The residue that stands out at this site is an arginine on one of the target's helices. In the starting model, a single binder tryptophan engages it twice: the tryptophan's backbone hydrogen-bonds to the arginine, and its side chain hydrogen-bonds to the arginine's backbone. Greasy side chains surround the pair, and acidic residues and a proline-rich loop lie elsewhere in the site.

The target is an RsbT co-antagonist protein, the RsbRD N-terminal domain-containing protein from an unclassified Syntrophobacteraceae. The sequence shown may be one domain of it. The binder is a 74-residue minibinder with three helices.

Target sequence: MMAFEKLLAKKRSAILTGWFQAVIDSYPEETAQFLKKEQDPFANPVGRTVRDGLNGILDLLLENKDEVEATTFLDDIIRVRALQDFSPARALVFIFQLKRVLSDVLAEDLEEPELSRQLRQFAPRIDRLALLAFDIYTNCRAQLYTIRVKESEQRAGKLLERANALWEKRAQRSRVPES

Starting design: MSELFREEFEMYRYYKQGKITKKEFKKFAGFYHGIVMSWIKGNISIEDLAEAIKEFEKIAKKIKKRVEEEEEEE

Backbone model:
């Protein structure tokens, strides 16, 4: 484990706490408190999924593994946020916010020039995670949009049936017998 | 779809306010948990997901209507 990764491992709990907070900050305050406080994963699968996913991603980063190996953990989080109908920006911003979380947690350590350099070299890994997440989000939203399209087509068909019925009634009423 | 999360949160609020029982909330939460986990793990077709969401929303509407009627009686 490299010196920088050892520092991240030492700060792991603080990083996860700040990163989880960044995710729940995208929700209204009352909802964010529920996601943070409710520990029963049966009642709060979203909170459990986010915590487990962030843990998994961070562990892969600490083990210096390729970012593509984080796909499963990203997939879990992004699929939930896509189901919650978040825009792409709101669904994905937490990934970029890891840069801020690291800067905040490591603020005193970053006075050392070599550690500051290593953090800057770490940042492209976060960018690659965001690109992977965007691909996942796009696929999830494409699938979910098929439901919305089918519902719209069904409503349009019903409206056309009602319009045709009204046209037939108007045509019959317009046939004045002898006036 | 965003209504799925909103409905679960509303039911949790009802439970904390004493407007639905713990058993009732647990049944509702179980249905929610099943939908969310099936989607997360890719174990549900889009067609089955749509049906599950419709069923979930029907249950939520019935509970909300009952709670609202009980509040009007007070």
């Amino acid at each position: 484990m490299m010196a920088f990764e050892k520092l991240l491992a030492k700060k792991r709990s603080a990083i996860l706490t700040g990163w989880f907070q960044a995710v729940i900050d995208s929700y209204p305050e009352e909802t964010a408190q529920f996601l943070k406080k409710e520990q029963d994963p049966f009642a709060n699968p979203v909170g459990r999924t986010v915590r487990d996913g962030l843990n998994g991603i961070l562990d892969l980063l600490l083990e210096n593994k390729d970012e593509v190996e984080a796909t499963t953990f990203l997939d879990d989080i992004i699929r939930v946020r896509a189901l919650q109908d978040f825009s792409p920006a709101r669904a994905l911003v937490f990934i970029f916010q890891l840069k801020r979380v690291l800067s905040d947690v490591l603020a005193e350590d970053l006075e050392e020039p070599e550690l500051s350099r290593q953090l800057r070299q770490f940042a492209p890994r976060i960018d690659r995670l965001a690109l992977l997440a965007f691909d996942i989000y796009t696929n999830c939203r494409a699938q979910l949009y098929t439901i919305r399209v089918k519902e719209s087509e069904q409503r349009a068909g019903k409206l056309l049936e009602r319009a045709n019925a009204l046209w037939e009634k108007r045509a019959q009423r317009s046939r004045v017998p002898e006036s | 779809m965003s209504e799925l999360f909103r409905e679960e949160f509303e039911m949790y609020r009802y439970y904390k306010q004493g407007k639905i029982t713990k058993k009732e909330f647990k049944k509702f939460a179980g249905f929610y948990h099943g939908i969310v986990m099936s989607w997360i793990k890719g174990n549900i077709s889009i067609e089955d997901l749509a049906e599950a969401i419709k069923e979930f929303e029907k249950i939520a509407k019935k509970i909300k209507k009952r709670v609202e009627e009980e509040e009007e009686e007070e």

The arginine is the target's Arg79, and the tryptophan is the binder's Trp39, on helix 2. Trp39 also touches the target's Leu83, Cys140, Gln143 and Leu144. Helix 1 of the binder faces the target's Glu30, Thr31 and Phe34. Helix 2 also covers the stretch from Phe42 to Pro45, and helix 3 lies against Ile147. Every structure, contact and outcome here is a model's prediction about the interface, not a laboratory measurement. The starting design is the first current lead.

## Step 1: His33Tyr

Once His33Tyr is introduced, the binder is predicted to become a much weaker binder. The starting design stays the current lead. His33 sits on helix 2, against the target's Phe42 and Pro45. With Tyr33 the model does not settle on a placement it trusts, so there are no reliable new contacts to compare, and the contacts cannot explain the drop.

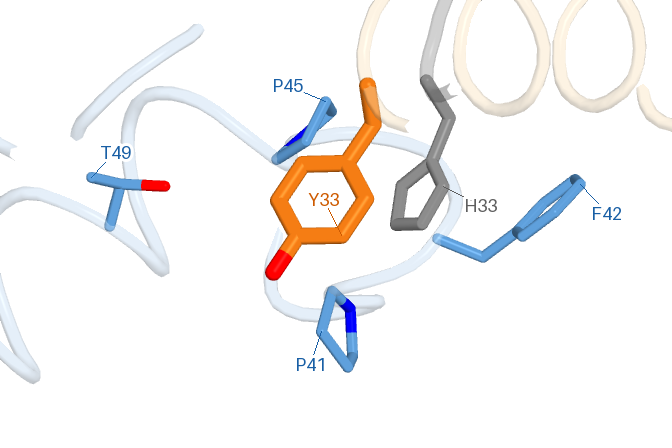
Close-up of His33Tyr, with the old side chain in gray, the new one in orange and the target's Pro41, Phe42, Pro45 and Thr49 in blue. In every panel, a dashed line is a polar contact in that particular model; only those that persist from model to model count as bonds in the text.

## Step 2: His33Tyr/Ile40Val/Glu57Val

Under the His33Tyr/Ile40Val/Glu57Val variant, interaction with the target is predicted to be favoured, and this design becomes the current lead. Tyr33 now lies against the target's Pro41, Phe42 and Pro45, one residue more than His33 reached. Val40, also on helix 2, gives up Thr49 and Val80 but keeps Asp76 and its backbone hydrogen bond to Arg79. Position 57, on helix 3, touches nothing before or after. Elsewhere, the binder's Met37 gains Pro45, while Leu4 loses Leu83 and Leu49 loses Ile147. A larger aromatic ring plausibly suits the proline-rich loop, but Tyr33 alone fared badly, so the gain belongs to the trio.

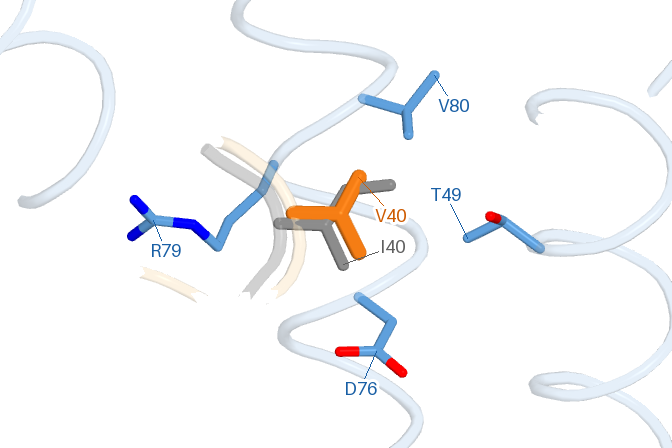
Close-up of Ile40Val beside the target's Thr49, Asp76, Arg79 and Val80.

## Step 3: Met1Phe/Ile46Leu/Ala50Leu

The Met1Phe/Ile46Leu/Ala50Leu mutant is predicted to bind the target far less avidly than the current lead, which stays in place. All three positions touch the target's Ile147 beforehand: Met1 from the loop at the start of the chain, Ile46 and Ala50 from helix 3. Met1 also meets Leu83, and Ile46 meets Gln143. Afterwards the model offers no placement reliable enough to read. Two of the new side chains are bulkier than the old ones, so crowding around Ile147 is a possible cause, though an unproven one.

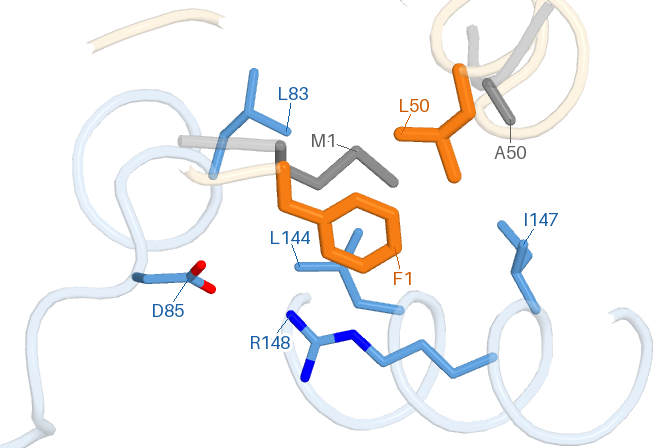
Close-up of Met1Phe and Ala50Leu near the target's Leu83, Asp85, Leu144, Ile147 and Arg148.

## Step 4: Glu8Val/Phe25Leu/Lys41Glu

Under Glu8Val/Phe25Leu/Lys41Glu, predicted affinity for the target goes down sharply, and the current lead is unchanged. Glu8, on helix 1, has only a marginal contact with the target's Ala43, and Val8 has none. Phe25, on helix 2, rests against Ala43, and Leu25 does not. Lys41, at the end of helix 2, loses its salt bridge with Asp76 on becoming glutamate. Contacts to Ile147 and Leu144 also thin out, while Val40 gains Thr49 and Glu47 gains Ile147. The loss of both contacts to Ala43 may contribute, but the three substitutions cannot be separated here.

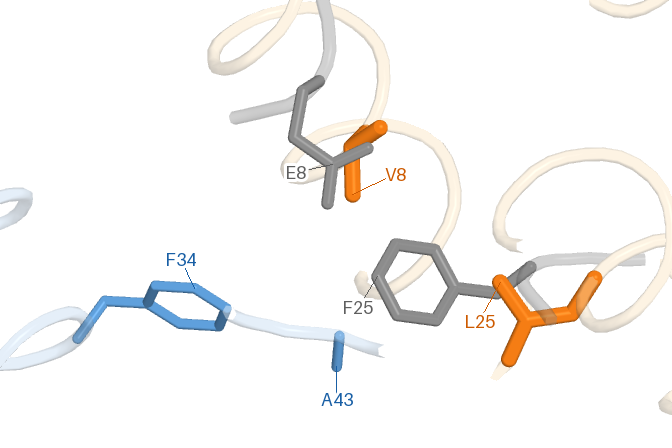
Close-up of Phe25Leu and Glu8Val near the target's Phe34 and Ala43.

## Step 5: Ile46Leu

Once Ile46Leu is introduced, the binder is predicted to become a tighter binder, and it takes over as the current lead. Residue 46 on helix 3 touches the target's Gln143 and Ile147 both before and after, so the contacts do not account for the gain. Leucine is the same size as isoleucine but branches differently, which may let it fit better. The result also makes Leu46 by itself an unlikely culprit for Step 3, and suspicion shifts to Met1Phe, Ala50Leu or the combination.

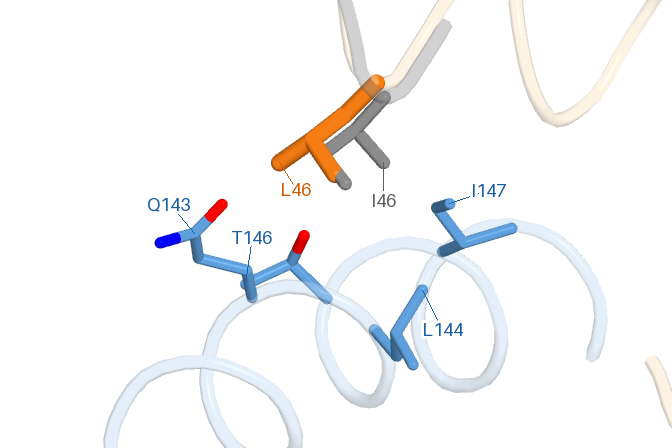
Close-up of Ile46Leu beside the target's Gln143, Leu144, Thr146 and Ile147.

## Step 6: Glu8His/Phe9Leu/Arg13Leu

Under the Glu8His/Phe9Leu/Arg13Leu variant, interaction with the target is predicted to be favoured, and the design becomes the current lead. All three residues are on helix 1. Glu8 has only slight contact with the target's Phe34 and Ala43, whereas His8 sits firmly against Phe34 and its side chain hydrogen-bonds to the backbone of Ala43. Leu9 keeps all of Phe9's contacts, with Glu30, Thr31 and Phe34. Arg13 gives up a salt bridge with Glu30, though Leu13 still touches that residue. Histidine's mix of aromatic and polar character probably suits this spot, but the trio shares the credit.

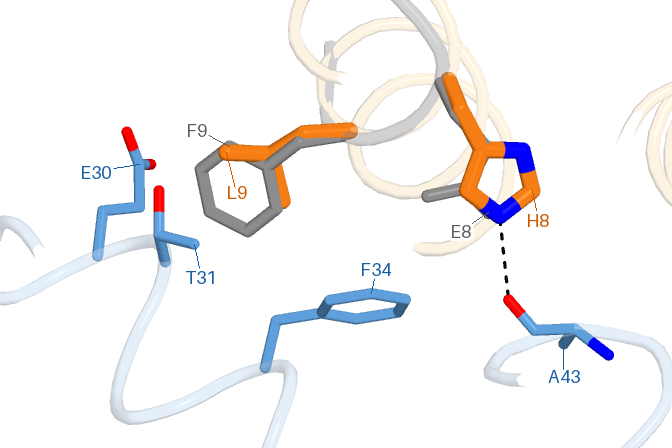
Close-up of Phe9Leu and Glu8His near the target's Glu30, Thr31, Phe34 and Ala43.

## Step 7: Glu47Asp/Glu51Lys/Lys54Glu

The Glu47Asp/Glu51Lys/Lys54Glu mutant is predicted to bind the target just as the current lead does, so the lead stays. All three positions are on helix 3, and none has a lasting contact with the target beforehand. Asp47 picks up a salt bridge with the target's Lys150, while Lys51 and Glu54 still touch nothing. One added charge pair seems to count for little here, unless another of the changes offsets it.

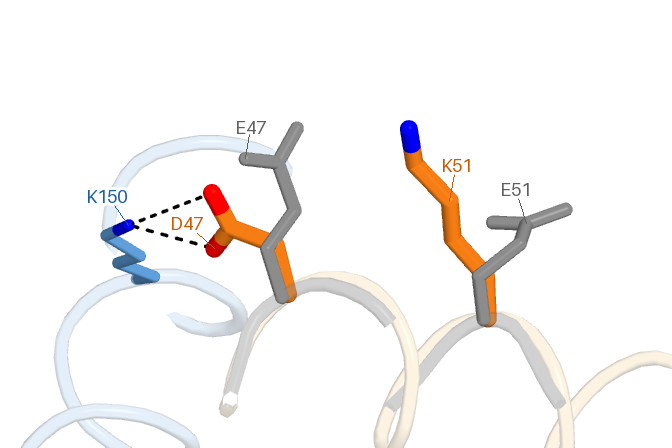
Close-up of Glu47Asp and Glu51Lys near the target's Lys150.

## Step 8: Phe28Tyr/Gly30Ala/Gly34Ser

Under Phe28Tyr/Gly30Ala/Gly34Ser, predicted affinity for the target holds steady, and the current lead is kept. These helix 2 residues have no lasting contact with the target, either as they were or as substituted. Each change is small, adding a hydroxyl, a methyl or a short polar group. The likely reason for the flat result is that none of them alters the surface that meets the target.

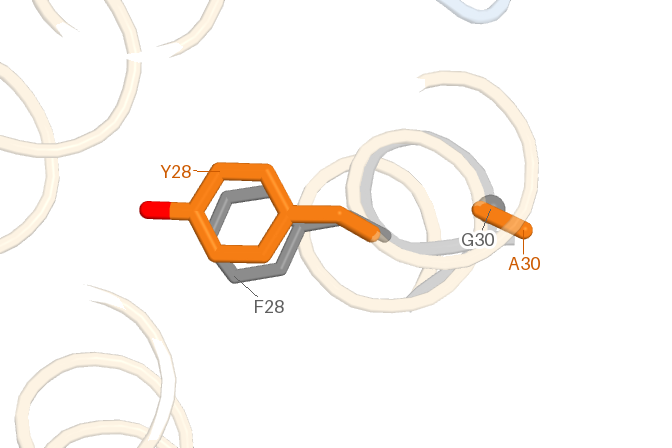
Close-up of Gly30Ala and Phe28Tyr, with no target residue close enough to be drawn.

## Step 9: His8Arg

Once His8Arg is introduced, the binder is predicted to become a much weaker binder, and the current lead stands. Arg8 still hydrogen-bonds through its side chain to the backbone of the target's Ala43, but it no longer rests against Phe34. Its neighbours suffer too: Leu9 loses Thr31 and Phe34, and Tyr12 loses its hydrogen bond to Glu38. Val40 gains Thr49, which does not make up for this. Arginine lacks histidine's aromatic ring, a plausible reason for the lost contact with Phe34. The hydrogen bond alone is evidently not enough in the model.

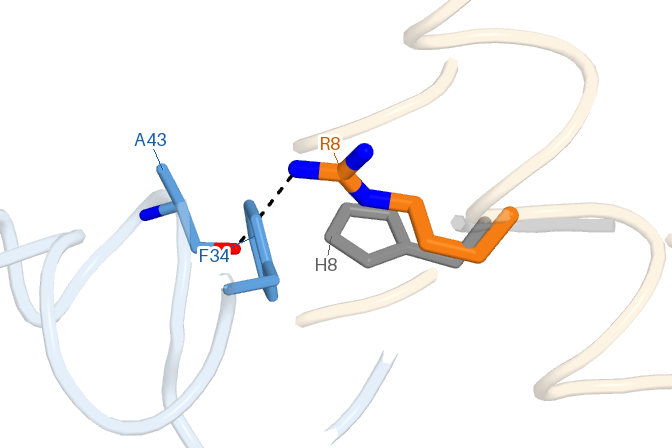
Close-up of His8Arg near the target's Phe34 and Ala43.

## Step 10: Leu4Arg/Leu46Val/Leu49Met

Under the Leu4Arg/Leu46Val/Leu49Met variant, interaction with the target is predicted to be strongly disfavoured, and the current lead remains. Leu4, on helix 1, has a faint contact with the target's Leu83, which Arg4 loses. On helix 3, Val46 keeps Gln143 and Ile147, while Met49 holds Leu83 more firmly but drops faint contacts with Leu144 and Ile147. Further off, Phe5 loses Leu83, His8 loses Phe34 and Leu13 loses Glu30, against gains by Ser2, Phe5 and Met37. A charged arginine is probably a poor neighbour for Leu83, though the trio does not isolate it.

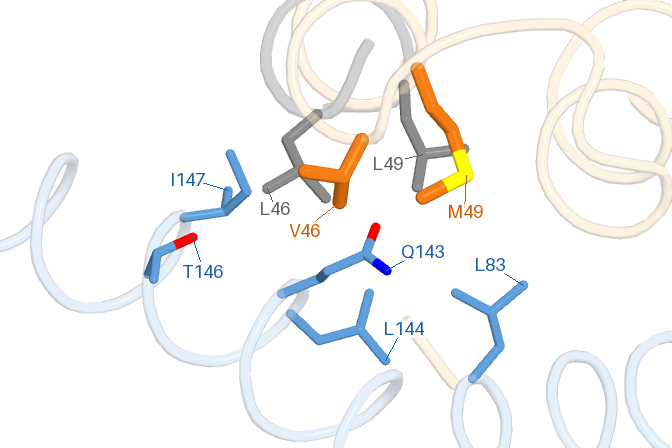
Close-up of Leu46Val and Leu49Met near the target's Leu83, Gln143, Leu144, Thr146 and Ile147.

## Step 11: Ser2Ala

The Ser2Ala mutant is predicted to bind the target just as the current lead does, and the lead does not change. Ser2, at the start of helix 1, only grazes the target's Leu83, Gln84 and Asp85. Ala2 rests more firmly on Gln84 alone. Val40 gains Thr49 and Trp39 loses Cys140. Serine and alanine are both small, which probably explains why so little changes.

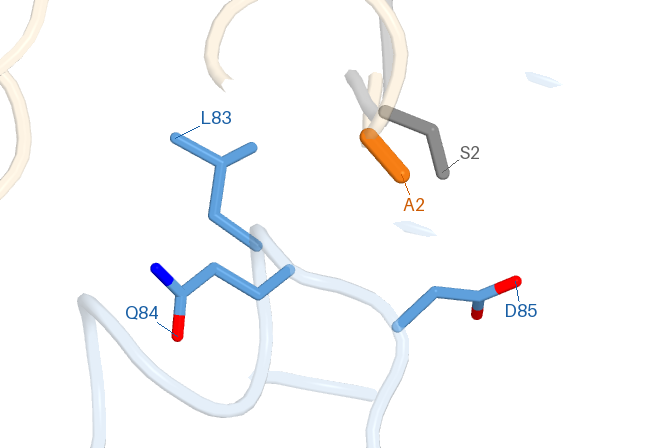
Close-up of Ser2Ala near the target's Leu83, Gln84 and Asp85.

## Step 12: Asn43Lys/Ile53Val/Glu72Ala

Under Asn43Lys/Ile53Val/Glu72Ala, predicted affinity for the target holds steady, so the current lead is retained. Asn43, in a loop, and Glu72, on helix 3, touch nothing before or after. Ile53, on helix 3, has a faint contact with the target's Leu83 that the smaller valine loses. Trp39 also loses Cys140, Val40 loses its backbone hydrogen bond to Arg79, and Ser2 gains Gln84. The contact at position 53 was probably too slight to matter much.

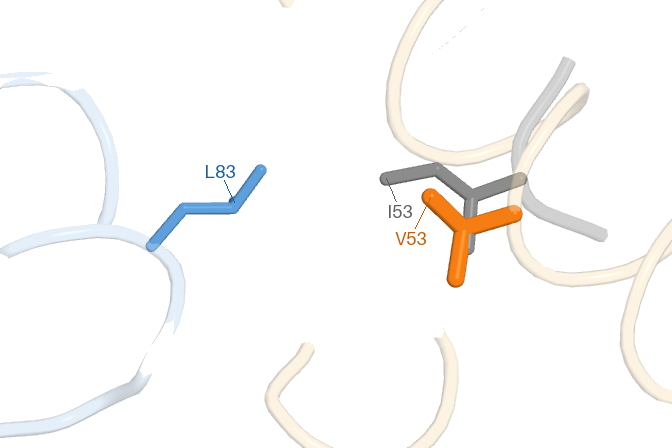
Close-up of Ile53Val near the target's Leu83.

## Step 13: Leu4Tyr/Leu46Met/Leu49Pro

Once Leu4Tyr/Leu46Met/Leu49Pro is introduced, the binder is predicted to become a much weaker binder, leaving the current lead in place. Tyr4 gains a firmer hold on the target's Leu83. Met46 keeps Ile147 but loses Gln143, and Pro49 loses the faint contacts Leu49 made with Leu83, Leu144 and Ile147. The whole binder also moves on the target, and Met1 loses Leu83 and Ile147 while Leu13 loses Glu30. Proline tends to disrupt helices, so Pro49 in helix 3 is a reasonable suspect, but not an isolated one.

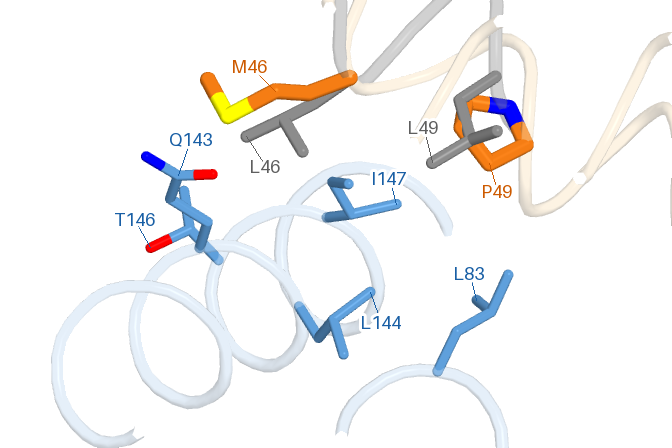
Close-up of Leu46Met and Leu49Pro near the target's Leu83, Gln143, Leu144, Thr146 and Ile147.

## Step 14: Tyr12Lys

Under the Tyr12Lys variant, interaction with the target is predicted to be strongly disfavoured, and the current lead holds. Tyr12, on helix 1, rests against the target's Phe34 and Glu38 and hydrogen-bonds to Glu38. Lys12 manages only faint contact with Glu30 and Phe34. Nearby, Phe5 trades Val46 and Leu83 for Tyr27, and Leu9 loses Thr31, while Ser2 gains Asp85 and Leu4 gains Leu83. Lysine has no aromatic ring to set against Phe34, which probably accounts for part of the loss.

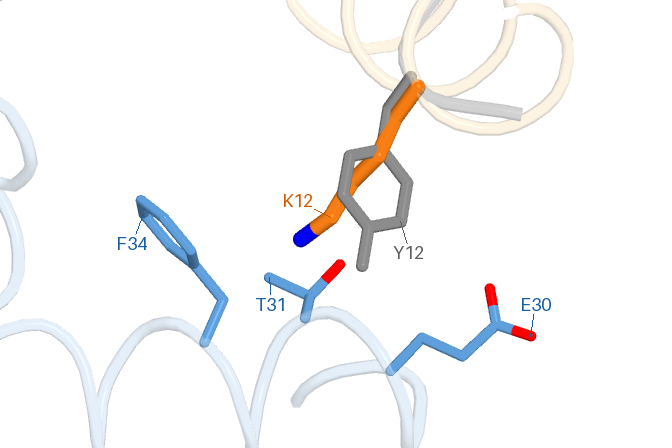
Close-up of Tyr12Lys, with the old binder laid onto the new pose, near the target's Glu30, Thr31 and Phe34.

## Step 15: Leu13Ile/Val40Ile/Lys41Asp

The Leu13Ile/Val40Ile/Lys41Asp mutant is predicted to bind the target just as the current lead does, and the lead carries on. Ile13 keeps Leu13's contact with the target's Glu30. Ile40 touches Thr49 and Val80 as well as Asp76, and keeps the backbone hydrogen bond to Arg79. Asp41 loses the salt bridge that Lys41 makes with Asp76. The larger side chain at position 40 may offset that loss, but the trio cannot show it.

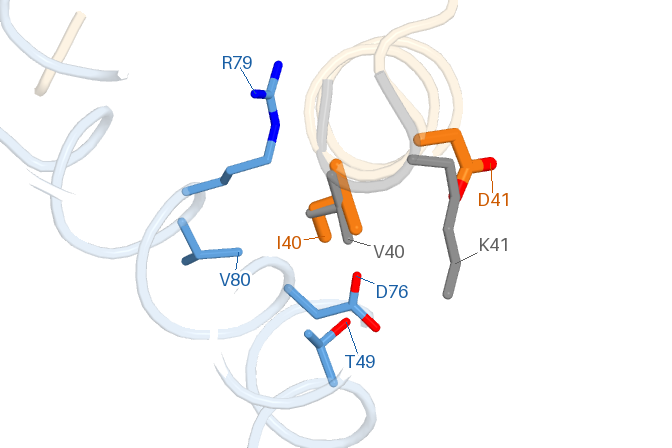
Close-up of Val40Ile and Lys41Asp near the target's Thr49, Asp76, Arg79 and Val80.

## Step 16: Phe25Tyr

Under Phe25Tyr, predicted affinity for the target holds steady, and the current lead is not replaced. Residue 25, early in helix 2, rests against the target's Ala43 in both versions. Tyrosine keeps phenylalanine's aromatic ring and adds a hydroxyl, so the preserved ring is the likely reason little changes.

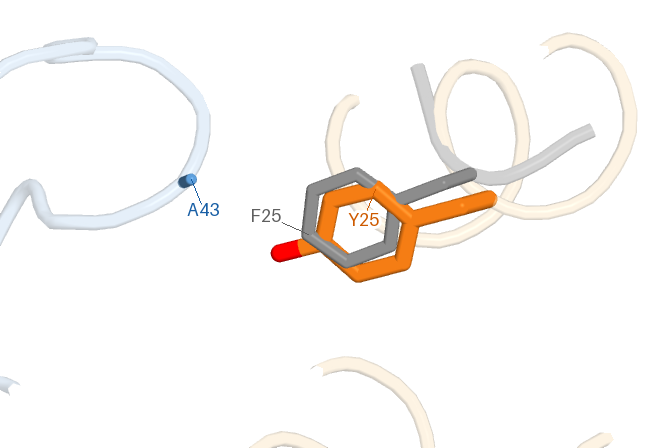
Close-up of Phe25Tyr near the target's Ala43.

## Step 17: Leu4Met

Once Leu4Met is introduced, the binder is predicted to become neither a tighter nor a weaker binder, and the current lead stays as it was. Residue 4 grazes the target's Leu83 before and after. Both side chains are greasy and of similar size, which probably makes them interchangeable here.

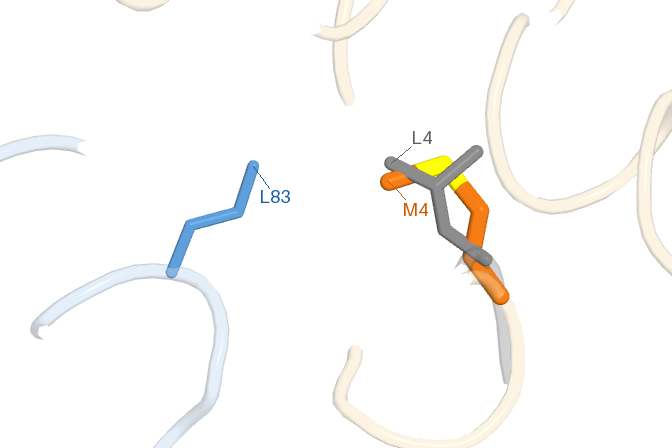
Close-up of Leu4Met near the target's Leu83.

## The design that leads

The best design overall is the one from Step 6. It is predicted to bind far better than the starting design, and its modelled interface is confident. It carries Glu8His, Phe9Leu, Arg13Leu, His33Tyr, Ile40Val, Ile46Leu and Glu57Val.

Final design: MSELFREHLEMYLYYKQGKITKKEFKKFAGFYYGIVMSWVKGNISLEDLAEAIKEFVKIAKKIKKRVEEEEEEE

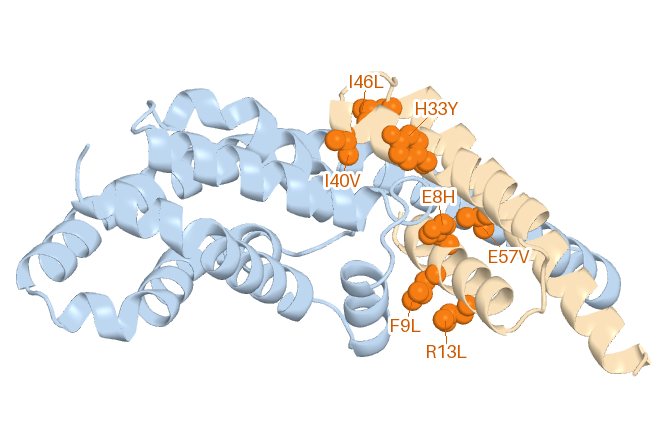
The whole final complex, with the target in pale blue, the binder in pale orange and the side chains that differ from the start as orange spheres.

## What this target wants from a binder

The predictions favor aromatic side chains on helix 1 facing the target's Phe34. Tyr12 and His8 are the best supported, since replacing either one alone, with lysine or arginine, costs a great deal. Next to them, Leu9 covers Glu30, Thr31 and Phe34, and position 13 accepts leucine or, in company, isoleucine.

On helix 2, an aromatic residue at position 25 suits Ala43: phenylalanine and tyrosine do equally well, while leucine appears only in a losing trio. Tyr33 covers Pro41, Phe42 and Pro45 in the best design, but it fails when introduced alone, so its value seems to depend on context. Trp39, never varied, makes the double hydrogen bond with Arg79 and covers Leu83. Valine and isoleucine both serve at position 40. The salt bridge from Lys41 to Asp76 looks helpful but not clearly essential.

On helix 3, leucine is favored over isoleucine at position 46, opposite Gln143 and Ile147. Near Leu83, position 4 takes leucine or methionine.

What to avoid is less certain where changes came together. Bulkier residues at positions 1 and 50, arginine or tyrosine at position 4, and proline at position 49 all appear only in losing combinations. Positions that touch nothing tolerate the small changes tried, but offer no clear route to improvement.